# Residue replacements in a minibinder against TsaE

A helical tyrosine stands out in the binding site, its aromatic ring offering a broad surface among acidic side chains and loop backbone. It belongs to the target, the tRNA threonylcarbamoyladenosine biosynthesis protein TsaE from Flavobacteriales.

Target sequence: MYSYKAHTVDDLIKPAKKIVSLINDHSIFTFKGDMGSGKTTLIGVVCKLLETEPASSPTYAIINSYKSTKIGDVFHFDCYRLNNQNEAIESGLDEIIYSGSPCFIEWADKIQNLLPNKFVEVKIEPHNTYRTITITL

Starting minibinder, 63 residues: PNFDYEKILAEIVEESGGFPFLMRRAAARRHADVLAQSGDTKLAGEFARRIMDLVQEWIEKNQ

Predicted structure:
């Protein structure tokens, strides 16, 4: 477990660097926090550190594909608007989840039955003037 | 079908030399093979989930 305090976006660089250091040993990263807590912002900092560029849109509206000059394919899932998990299963979403490429997943409870038991959880808790980022293996 | 996960994991370790990224690629290839042979997305997904958990457990024990 690793814990960080962030007052500004620049303070996200340290937890983002930790996430990048874990990519060799892990492919599935969930980002947990309320709407507006900073999940997408932190993923953006991670993607910047990986030197990513947008790739062709995948078939699924909830997945954004990127190409990293350092590690290849990177996928960002935003499951907020997913209505049911059977839709995801029938669509073959698990081929991306189990592709071996890093997957950064917001609102992962929506696809909990597709996830492996072992994944990295990134929790973001906002406070009045800062947020706490907790990375659990 | 009954998968021999211990044998499959041993094959993945051998192919990959134990390098985590290569292990995950080897697991992904087996996922694709199961899907192609069975035509069953749910069976292939359950296989992929199970083998990825075993691969991850191996990586953690053998760092």
């Amino acid at each position: 477990m690793y814990s960080y305090k962030a007052h500004t976006v620049d303070d996200l660089i340290k937890p983002a660097k930790k996430i990048v250091s874990l990519i060799n040993d892990h492919s599935i990263f969930t980002f947990k926090g309320d709407m507006g807590s900073g999940k997408t912002t932190l993923i953006g900092v991670v993607c910047k550190l990986l030197e990513t560029e947008p790739a062709s849109s995948p078939t699924y509206a909830i997945i954004n594909s990127y190409k990293s000059t350092k590690i290849g394919d990177v996928f960002h899932f935003d499951c907020y608007r997913l209505n049911n998990q059977n839709e995801a299963i029938e669509s073959g979403l698990d081929e991306i989840i189990y592709s071996g490429s890093p997957c950064f997943i917001e609102w992962a409870d929506k696809i909990q039955n597709l996830l492996p038991n072992k994944f990295v959880e990134v929790k973001i808790e906002p406070h009045n003037t800062y947020r706490t980022i907790t990375i659990t293996l | 079908p009954n998968f021999d996960y211990e044998k499959i994991l041993a094959e993945i370790v051998e192919e990959s030399g134990g390098f985590p990224f290569l292990m995950r690629r080897a697991a992904a290839r087996r996922h694709a093979d199961v899907l192609a042979q069975s035509g069953d997305t749910k069976l292939a997904g359950e296989f992929a989930r199970r083998i990825m958990d075993l691969v991850q457990e191996w990586i953690e024990k053998n760092q």

All structures and binding outcomes here are computer predictions, not measurements.

The binder meets the target with its second and third helices. Helix 3 covers the tyrosine, target Tyr98, and the target loop from Leu115 to Lys118. Helix 2 lies against target Asp94, Glu95, Ser99 and Gly100. Each step replaces binder residues in the best design so far, initially the starting sequence.

## 1. Arg49 to Gly and Asp53 to Pro

Replacing Arg49 with Gly and Asp53 with Pro, both in helix 3, gives a large predicted loss. Arg49 lies against target Tyr98, Leu115 and Pro116, while Asp53 hydrogen-bonds to target Asn117 and the backbone of Lys118. The variant has no reliable placement on the target. Lost contacts and two poor helix formers could all contribute. The starting design stays.

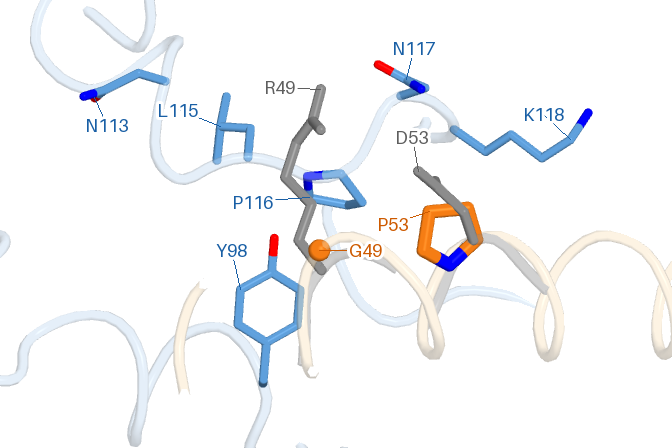
Arg49 to Gly and Asp53 to Pro near target Tyr98 and Asn117, with old side chains gray, new ones orange and target residues blue. In every panel, a dashed line is a polar contact in that particular model; a bond that most other predictions lack is treated as absent in the text.

## 2. Arg24 to Thr and Ala48 to Met

With Arg24 to Thr in helix 2 and Ala48 to Met in helix 3, predicted affinity falls sharply. Arg24 hydrogen-bonds to the backbone of target Ile23, Asn24 and Gly100, and Ala48 rests on target Tyr98. No dependable complex emerges afterward. Threonine may be too short for those bonds, or methionine too large beside the ring.

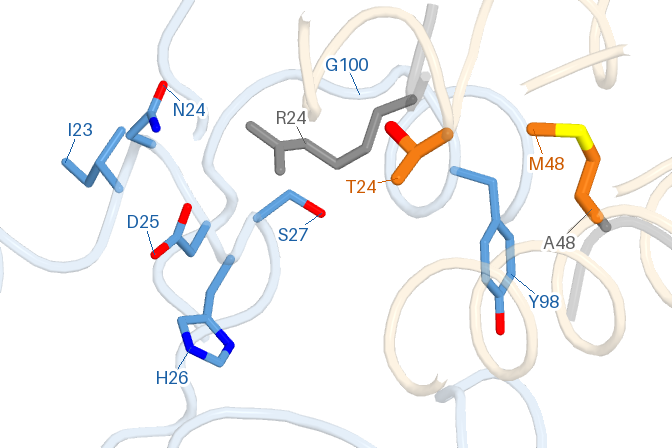
Arg24 to Thr and Ala48 to Met, with target Ile23, Asn24, Tyr98 and Gly100.

## 3. Ala48 to Trp and Asp53 to Ile

The helix 3 pair Ala48 to Trp and Asp53 to Ile brings a heavy predicted loss, and the binder's position becomes uncertain. Tryptophan may crowd target Tyr98, where alanine fits closely. Isoleucine's side chain cannot reproduce aspartate's hydrogen bonds to the target loop. Either could be responsible.

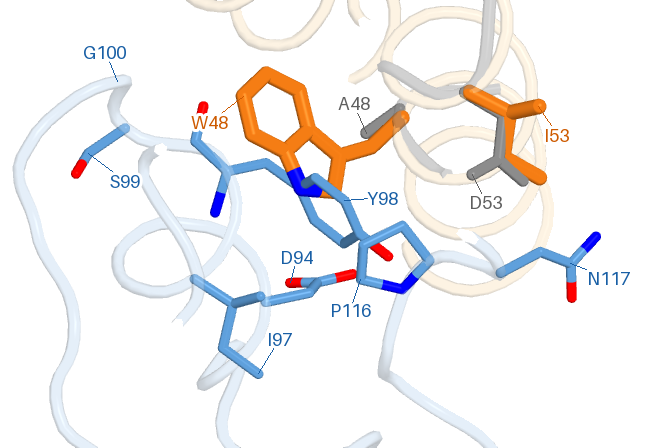
Ala48 to Trp and Asp53 to Ile beside target Tyr98, Pro116 and Asn117.

## 4. His31 to Arg

Changing His31 to Arg in helix 2 produces a large predicted gain. Like histidine, arginine lies against target Asp94 and Glu95, and it adds a hydrogen bond to the backbone of target Ser91. Elsewhere, binder Phe21 comes into contact with target Gly100.

Histidine is mostly uncharged at neutral pH, whereas arginine is positive and reaches farther, which probably suits this acidic patch. The variant becomes the best design so far.

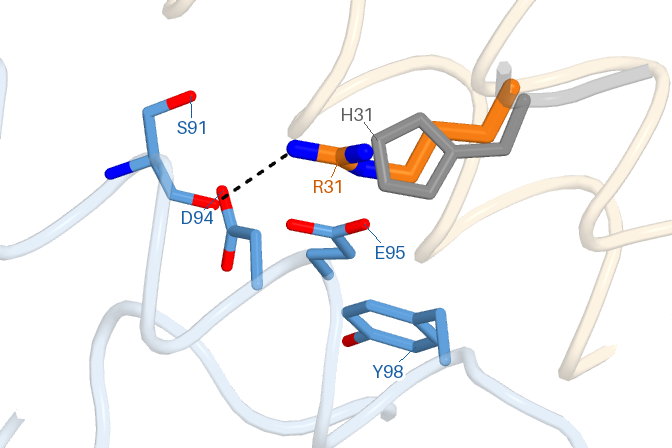
His31 to Arg, with target Ser91, Asp94 and Glu95.

## 5. Ala28 to Phe and Glu60 to Gln

When Ala28 to Phe in helix 2 accompanies Glu60 to Gln in helix 3, predicted affinity falls steeply. Ala28 sits against target Ser99, and Glu60 forms a salt bridge with target Lys118. The new contacts cannot be assigned with confidence. A phenyl ring may not fit where a methyl group does, but this step cannot separate that from the lost charge. Both are dropped.

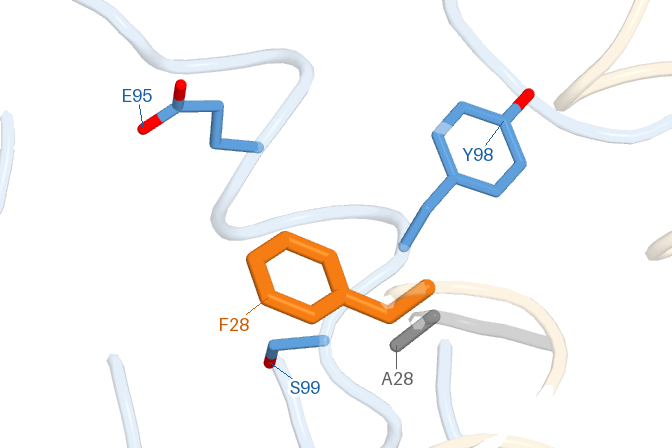
Ala28 to Phe near target Glu95, Tyr98 and Ser99.

## 6. Glu60 to Lys

Glu60 to Lys, on its own, causes a large predicted loss. The acidic partner of target Lys118 is gone, and no convincing bound arrangement remains. The replacement would put two positive side chains close together, so repulsion is a plausible cause.

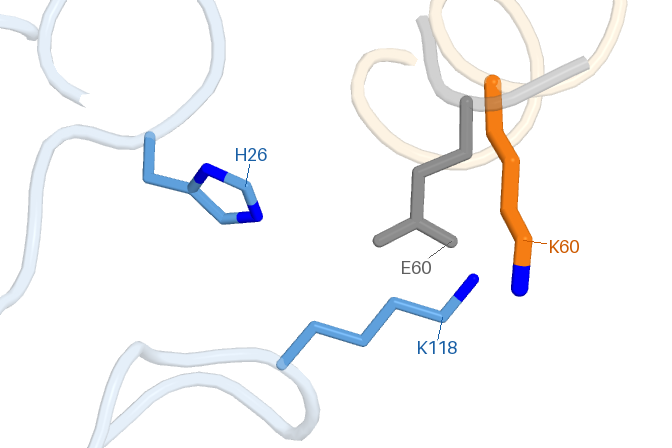
Glu60 to Lys beside target His26 and Lys118.

## 7. Arg49 to Thr

After Arg49 to Thr, predicted affinity falls far below that of the best design so far. In that design, Arg49 stretches across target Tyr98, Leu114 and Leu115 and hydrogen-bonds to the backbone of target Asn113. The variant cannot be placed reliably. Short, branched threonine probably supplies neither arginine's long packing surface nor its distant hydrogen-bond donors. Arg49 stays.

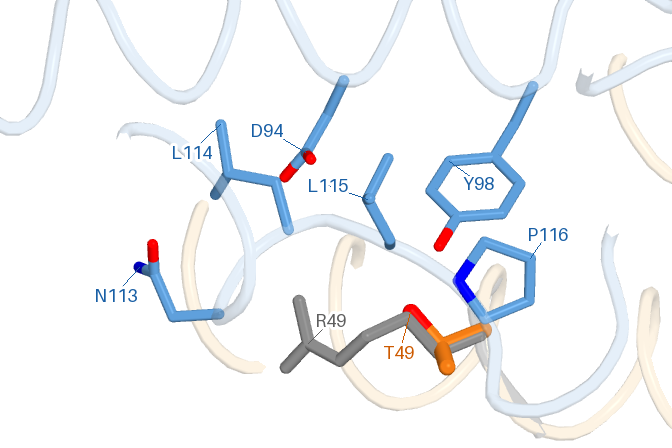
Arg49 to Thr, with target Tyr98, Asn113, Leu114 and Leu115.

## 8. Gly45 to Leu

With Gly45 to Leu in helix 3, predicted affinity rises. Glycine only grazes target Asp94, whereas leucine settles against target Tyr98 and Leu114. Nearby, binder Arg49 trades its packing against target Leu115 for a hydrogen bond to that residue's backbone.

The gain probably comes from covering nonpolar surface, perhaps helped by leucine's greater preference for a helix. Leu45 is carried forward with Arg31.

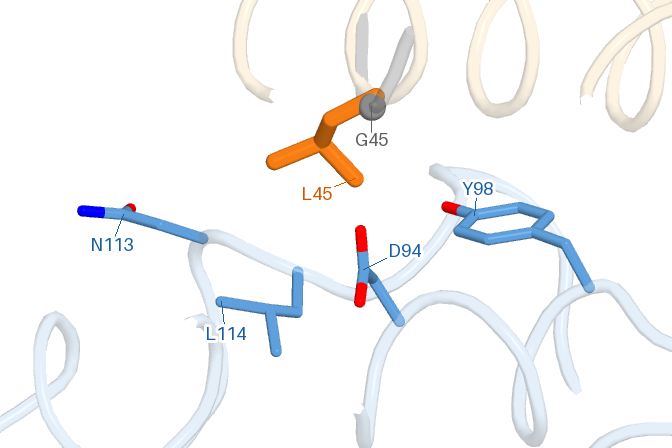
Gly45 to Leu near target Asp94, Tyr98 and Leu114.

## 9. Lys7 to Ala

Lys7 to Ala in helix 1 leaves predicted affinity essentially unchanged. Neither side chain keeps any contact with the target, consistent with a position outside the interface. The replacement is not kept.

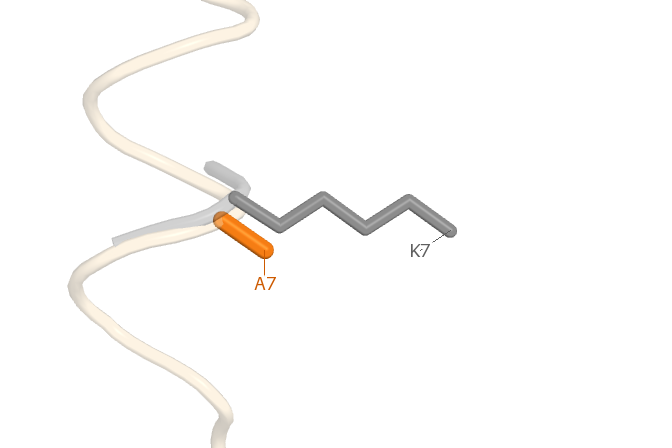
Lys7 to Ala, with no target residue near enough to draw.

## 10. Ile59 to Asn

Changing Ile59 to Asn, late in helix 3, gives a predicted loss. Isoleucine rests against target Asp25, which asparagine scarcely reaches. A polar side chain may look like a natural neighbor for aspartate, but no hydrogen bond appears, and the reduced packing probably explains the loss. Ile59 remains.

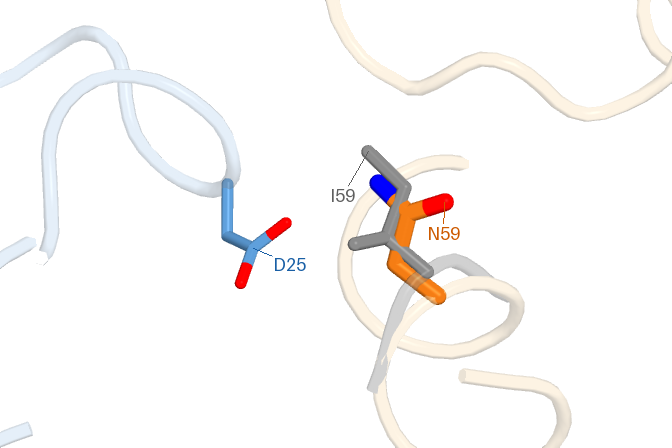
Ile59 to Asn beside target Asp25.

## 11. Arg24 to Phe and Ala28 to Leu

Together, Arg24 to Phe and Ala28 to Leu in helix 2 make predicted affinity fall sharply. No trustworthy complex results. Phenylalanine cannot donate arginine's hydrogen bonds to the backbone of target Asn24 and Gly100, and leucine may crowd target Ser99, where alanine sits. Their separate effects are unknown, and both are discarded.

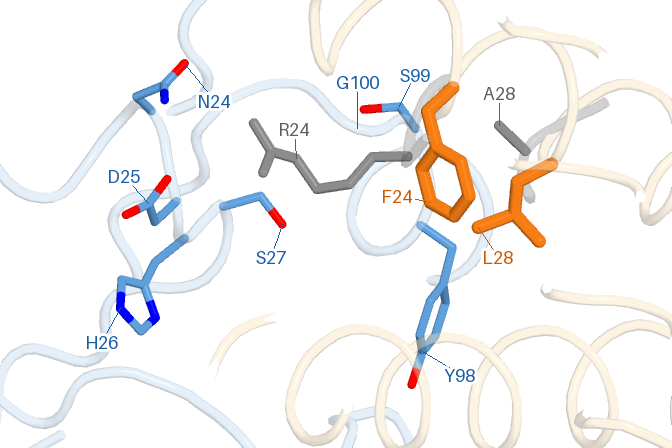
Arg24 to Phe and Ala28 to Leu, with target Asn24, Ser27, Ser99 and Gly100.

## 12. Gln63 to Val

With Gln63 to Val at the binder's C-terminus, predicted affinity holds about level. Both residues merely brush target Asp25, so there seems little to gain or lose in the exchange. Gln63 is retained.

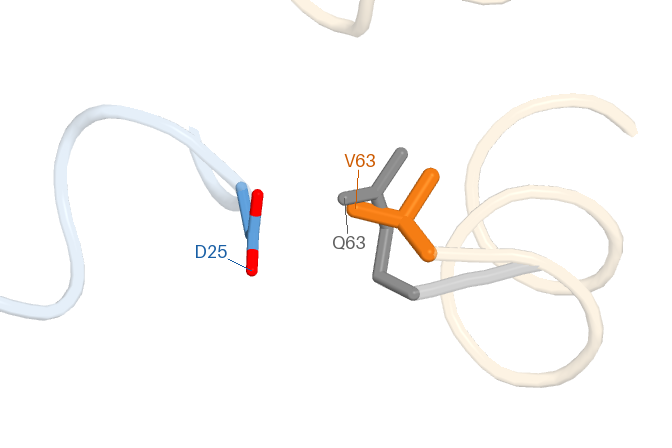
Gln63 to Val near target Asp25.

## 13. Pro20 to Ala and Arg25 to Ala

Pro20 to Ala and Arg25 to Ala, both in helix 2, lead to a large predicted loss. Pro20 lightly touches target Asn24 and Asp25, while Arg25 hydrogen-bonds to the backbone of target Ser99. The variant has no well-defined position on the target. Losing that bond or proline's rigidity could matter, and neither alanine is kept.

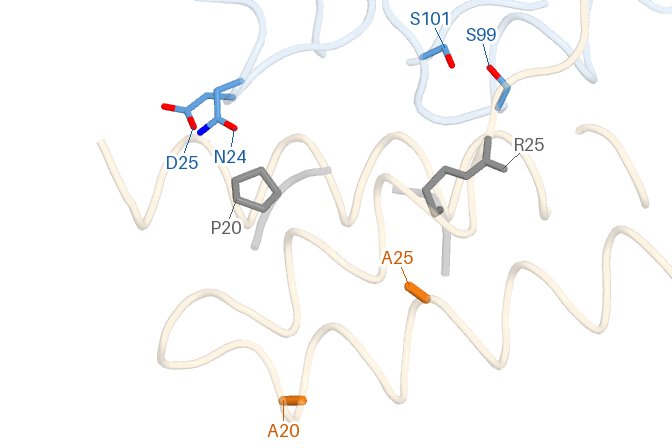
Pro20 to Ala and Arg25 to Ala, with target Asn24, Asp25 and Ser99.

## 14. Arg25 to Ala

Made alone, Arg25 to Ala also gives a large predicted loss. Alanine cannot make the bond to the backbone of target Ser99, and the docking is again uncertain. This replacement would suffice to explain step 13, though that does not show that Pro20 to Ala is harmless. Arginine's reach or charge appears to matter, and it stays.

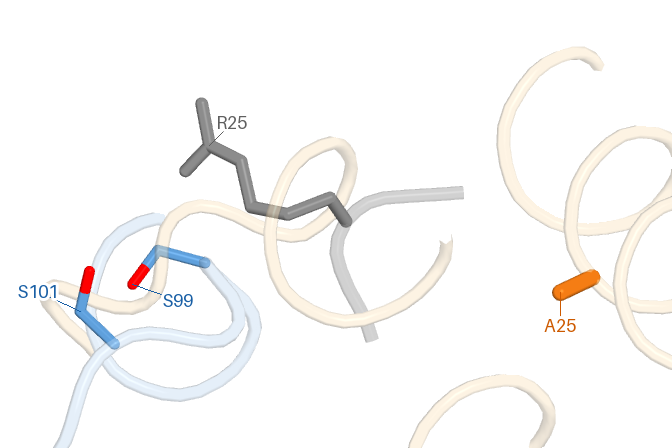
Arg25 to Ala beside target Ser99 and Ser101.

## 15. Glu60 to Gln

By itself, Glu60 to Gln makes no appreciable difference to predicted affinity. The salt bridge with target Lys118 gives way to glancing contact with that lysine and target His26.

The bridge therefore seems dispensable, which supports repulsion as the problem in step 6. It also points to Ala28 to Phe as the likelier cause in step 5, although the binder has since acquired Leu45. Glu60 stays.

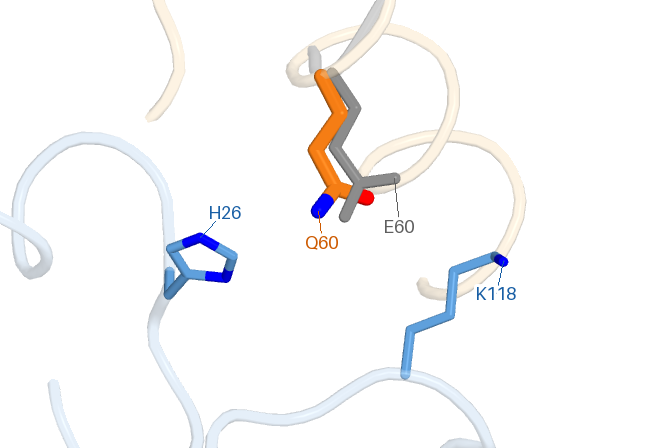
Glu60 to Gln, with target His26 and Lys118.

## 16. Phe19 to Lys and Met52 to Phe

Combining Phe19 to Lys in a loop with Met52 to Phe in helix 3 yields a predicted gain. Binder position 19 has no lasting target contact before or after. Met52 lies against target Tyr98 and Pro116, whereas Phe52 lies against target Tyr98 and Gly100. Binder Gln56 also gains packing against target His26.

A rigid aromatic ring may fit better beside the tyrosine, but neither replacement is tested alone, so the credit belongs to the pair. Both enter the best design so far.

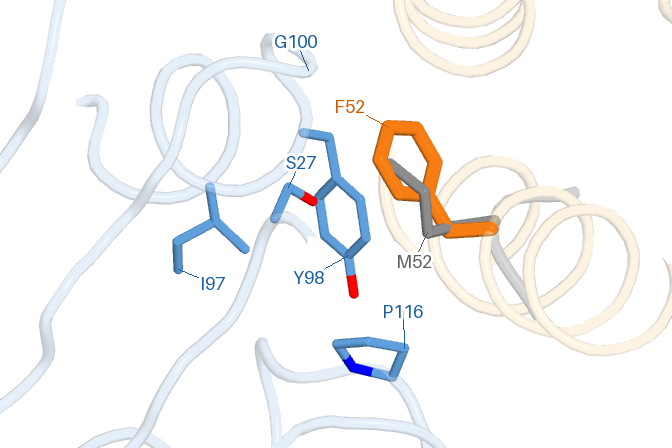
Met52 to Phe near target Tyr98, Gly100 and Pro116.

## 17. Pro20 to Met and Gln56 to Trp

With Pro20 to Met in helix 2 and Gln56 to Trp in helix 3, predicted affinity falls a long way. Pro20 only skims target Asn24 and Asp25, but Gln56 hydrogen-bonds to target His26 and the backbone of target Asp25. The variant gives no credible bound structure. Tryptophan may break those bonds and crowd the loop, and removing proline may add to the cost. Both are dropped.

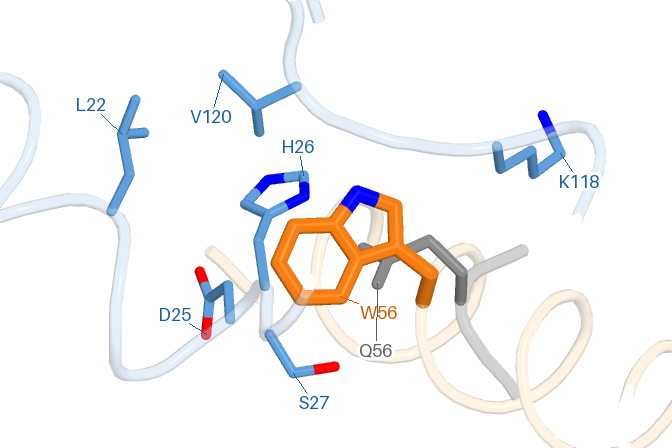
Gln56 to Trp, with target Asp25, His26 and Lys118.

## 18. Arg25 to His

Arg25 to His results in a predicted loss. In the best design so far, Arg25 now only just reaches target Ser99, and histidine holds no persistent target contact. So small a change in contacts does not fully explain the result, and arginine's charge or a role within the binder may be involved. Arg25 is retained.

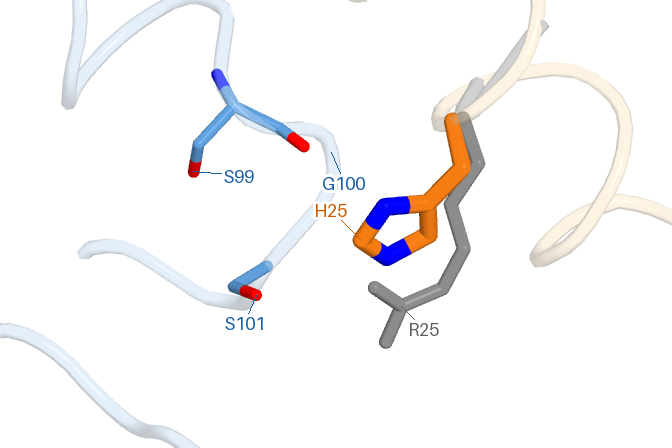
Arg25 to His near target Ser99, Gly100 and Ser101.

## 19. Pro20 to Thr

On changing Pro20 to Thr, predicted affinity falls. Threonine adds a hydrogen bond to the backbone of target Asn24, where proline makes only faint contact, so the contacts do not explain the loss. Proline may help fix the backbone at the start of helix 2, and it stays.

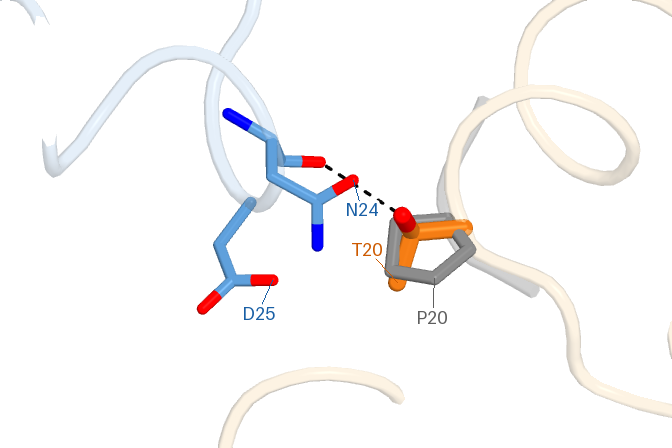
Pro20 to Thr beside target Asn24 and Asp25.

## The final design

The overall best is the design from step 16, carrying Phe19 to Lys, His31 to Arg, Gly45 to Leu and Met52 to Phe. Its predicted affinity is far above that of the start, and its interface is modelled with confidence.

Final sequence: PNFDYEKILAEIVEESGGKPFLMRRAAARRRADVLAQSGDTKLALEFARRIFDLVQEWIEKNQ

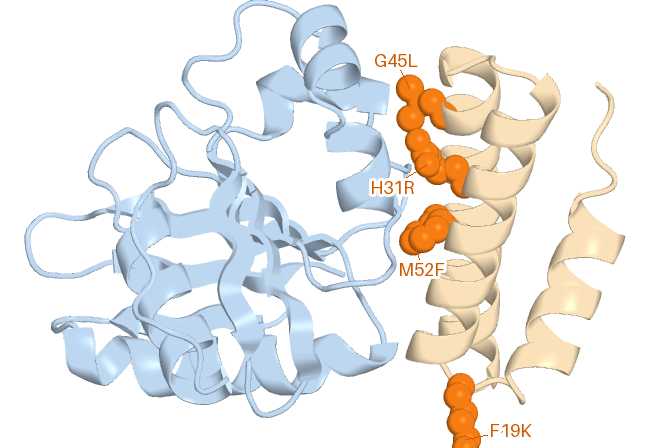
The whole final complex, with the target pale blue, the binder pale orange and side chains that differ from the start as orange spheres.

## What TsaE wants from a binder

The predictions favor nonpolar cover for target Tyr98, supplied by binder Leu45, Ala48, Phe52 and the long side chain of Arg49. Leucine at 45 is supported on its own, and phenylalanine at 52 only together with Lys19. Beside this cluster they favor a long, positive side chain at binder position 31, where arginine forms a salt bridge with target Asp94 in the final model.

Polar binder residues hold the target's backbone: Arg24 bonds to target Asn24 and Gly100, Arg49 to target Asn113 and Leu115, Asp53 to target Asn117 and Lys118, and Gln56 to target Asp25. The predictions favor keeping these, although Arg24, Asp53 and Gln56 are changed only in paired replacements. Single replacements also support keeping binder Ile59 for its packing, and Pro20 and Arg25 despite their light contacts.

At binder position 60, the predictions accept glutamate or neutral glutamine and disfavor lysine opposite target Lys118. They also argue against shortening the interface arginines and, more tentatively, against bulky side chains in place of binder Ala28, Ala48 or Gln56.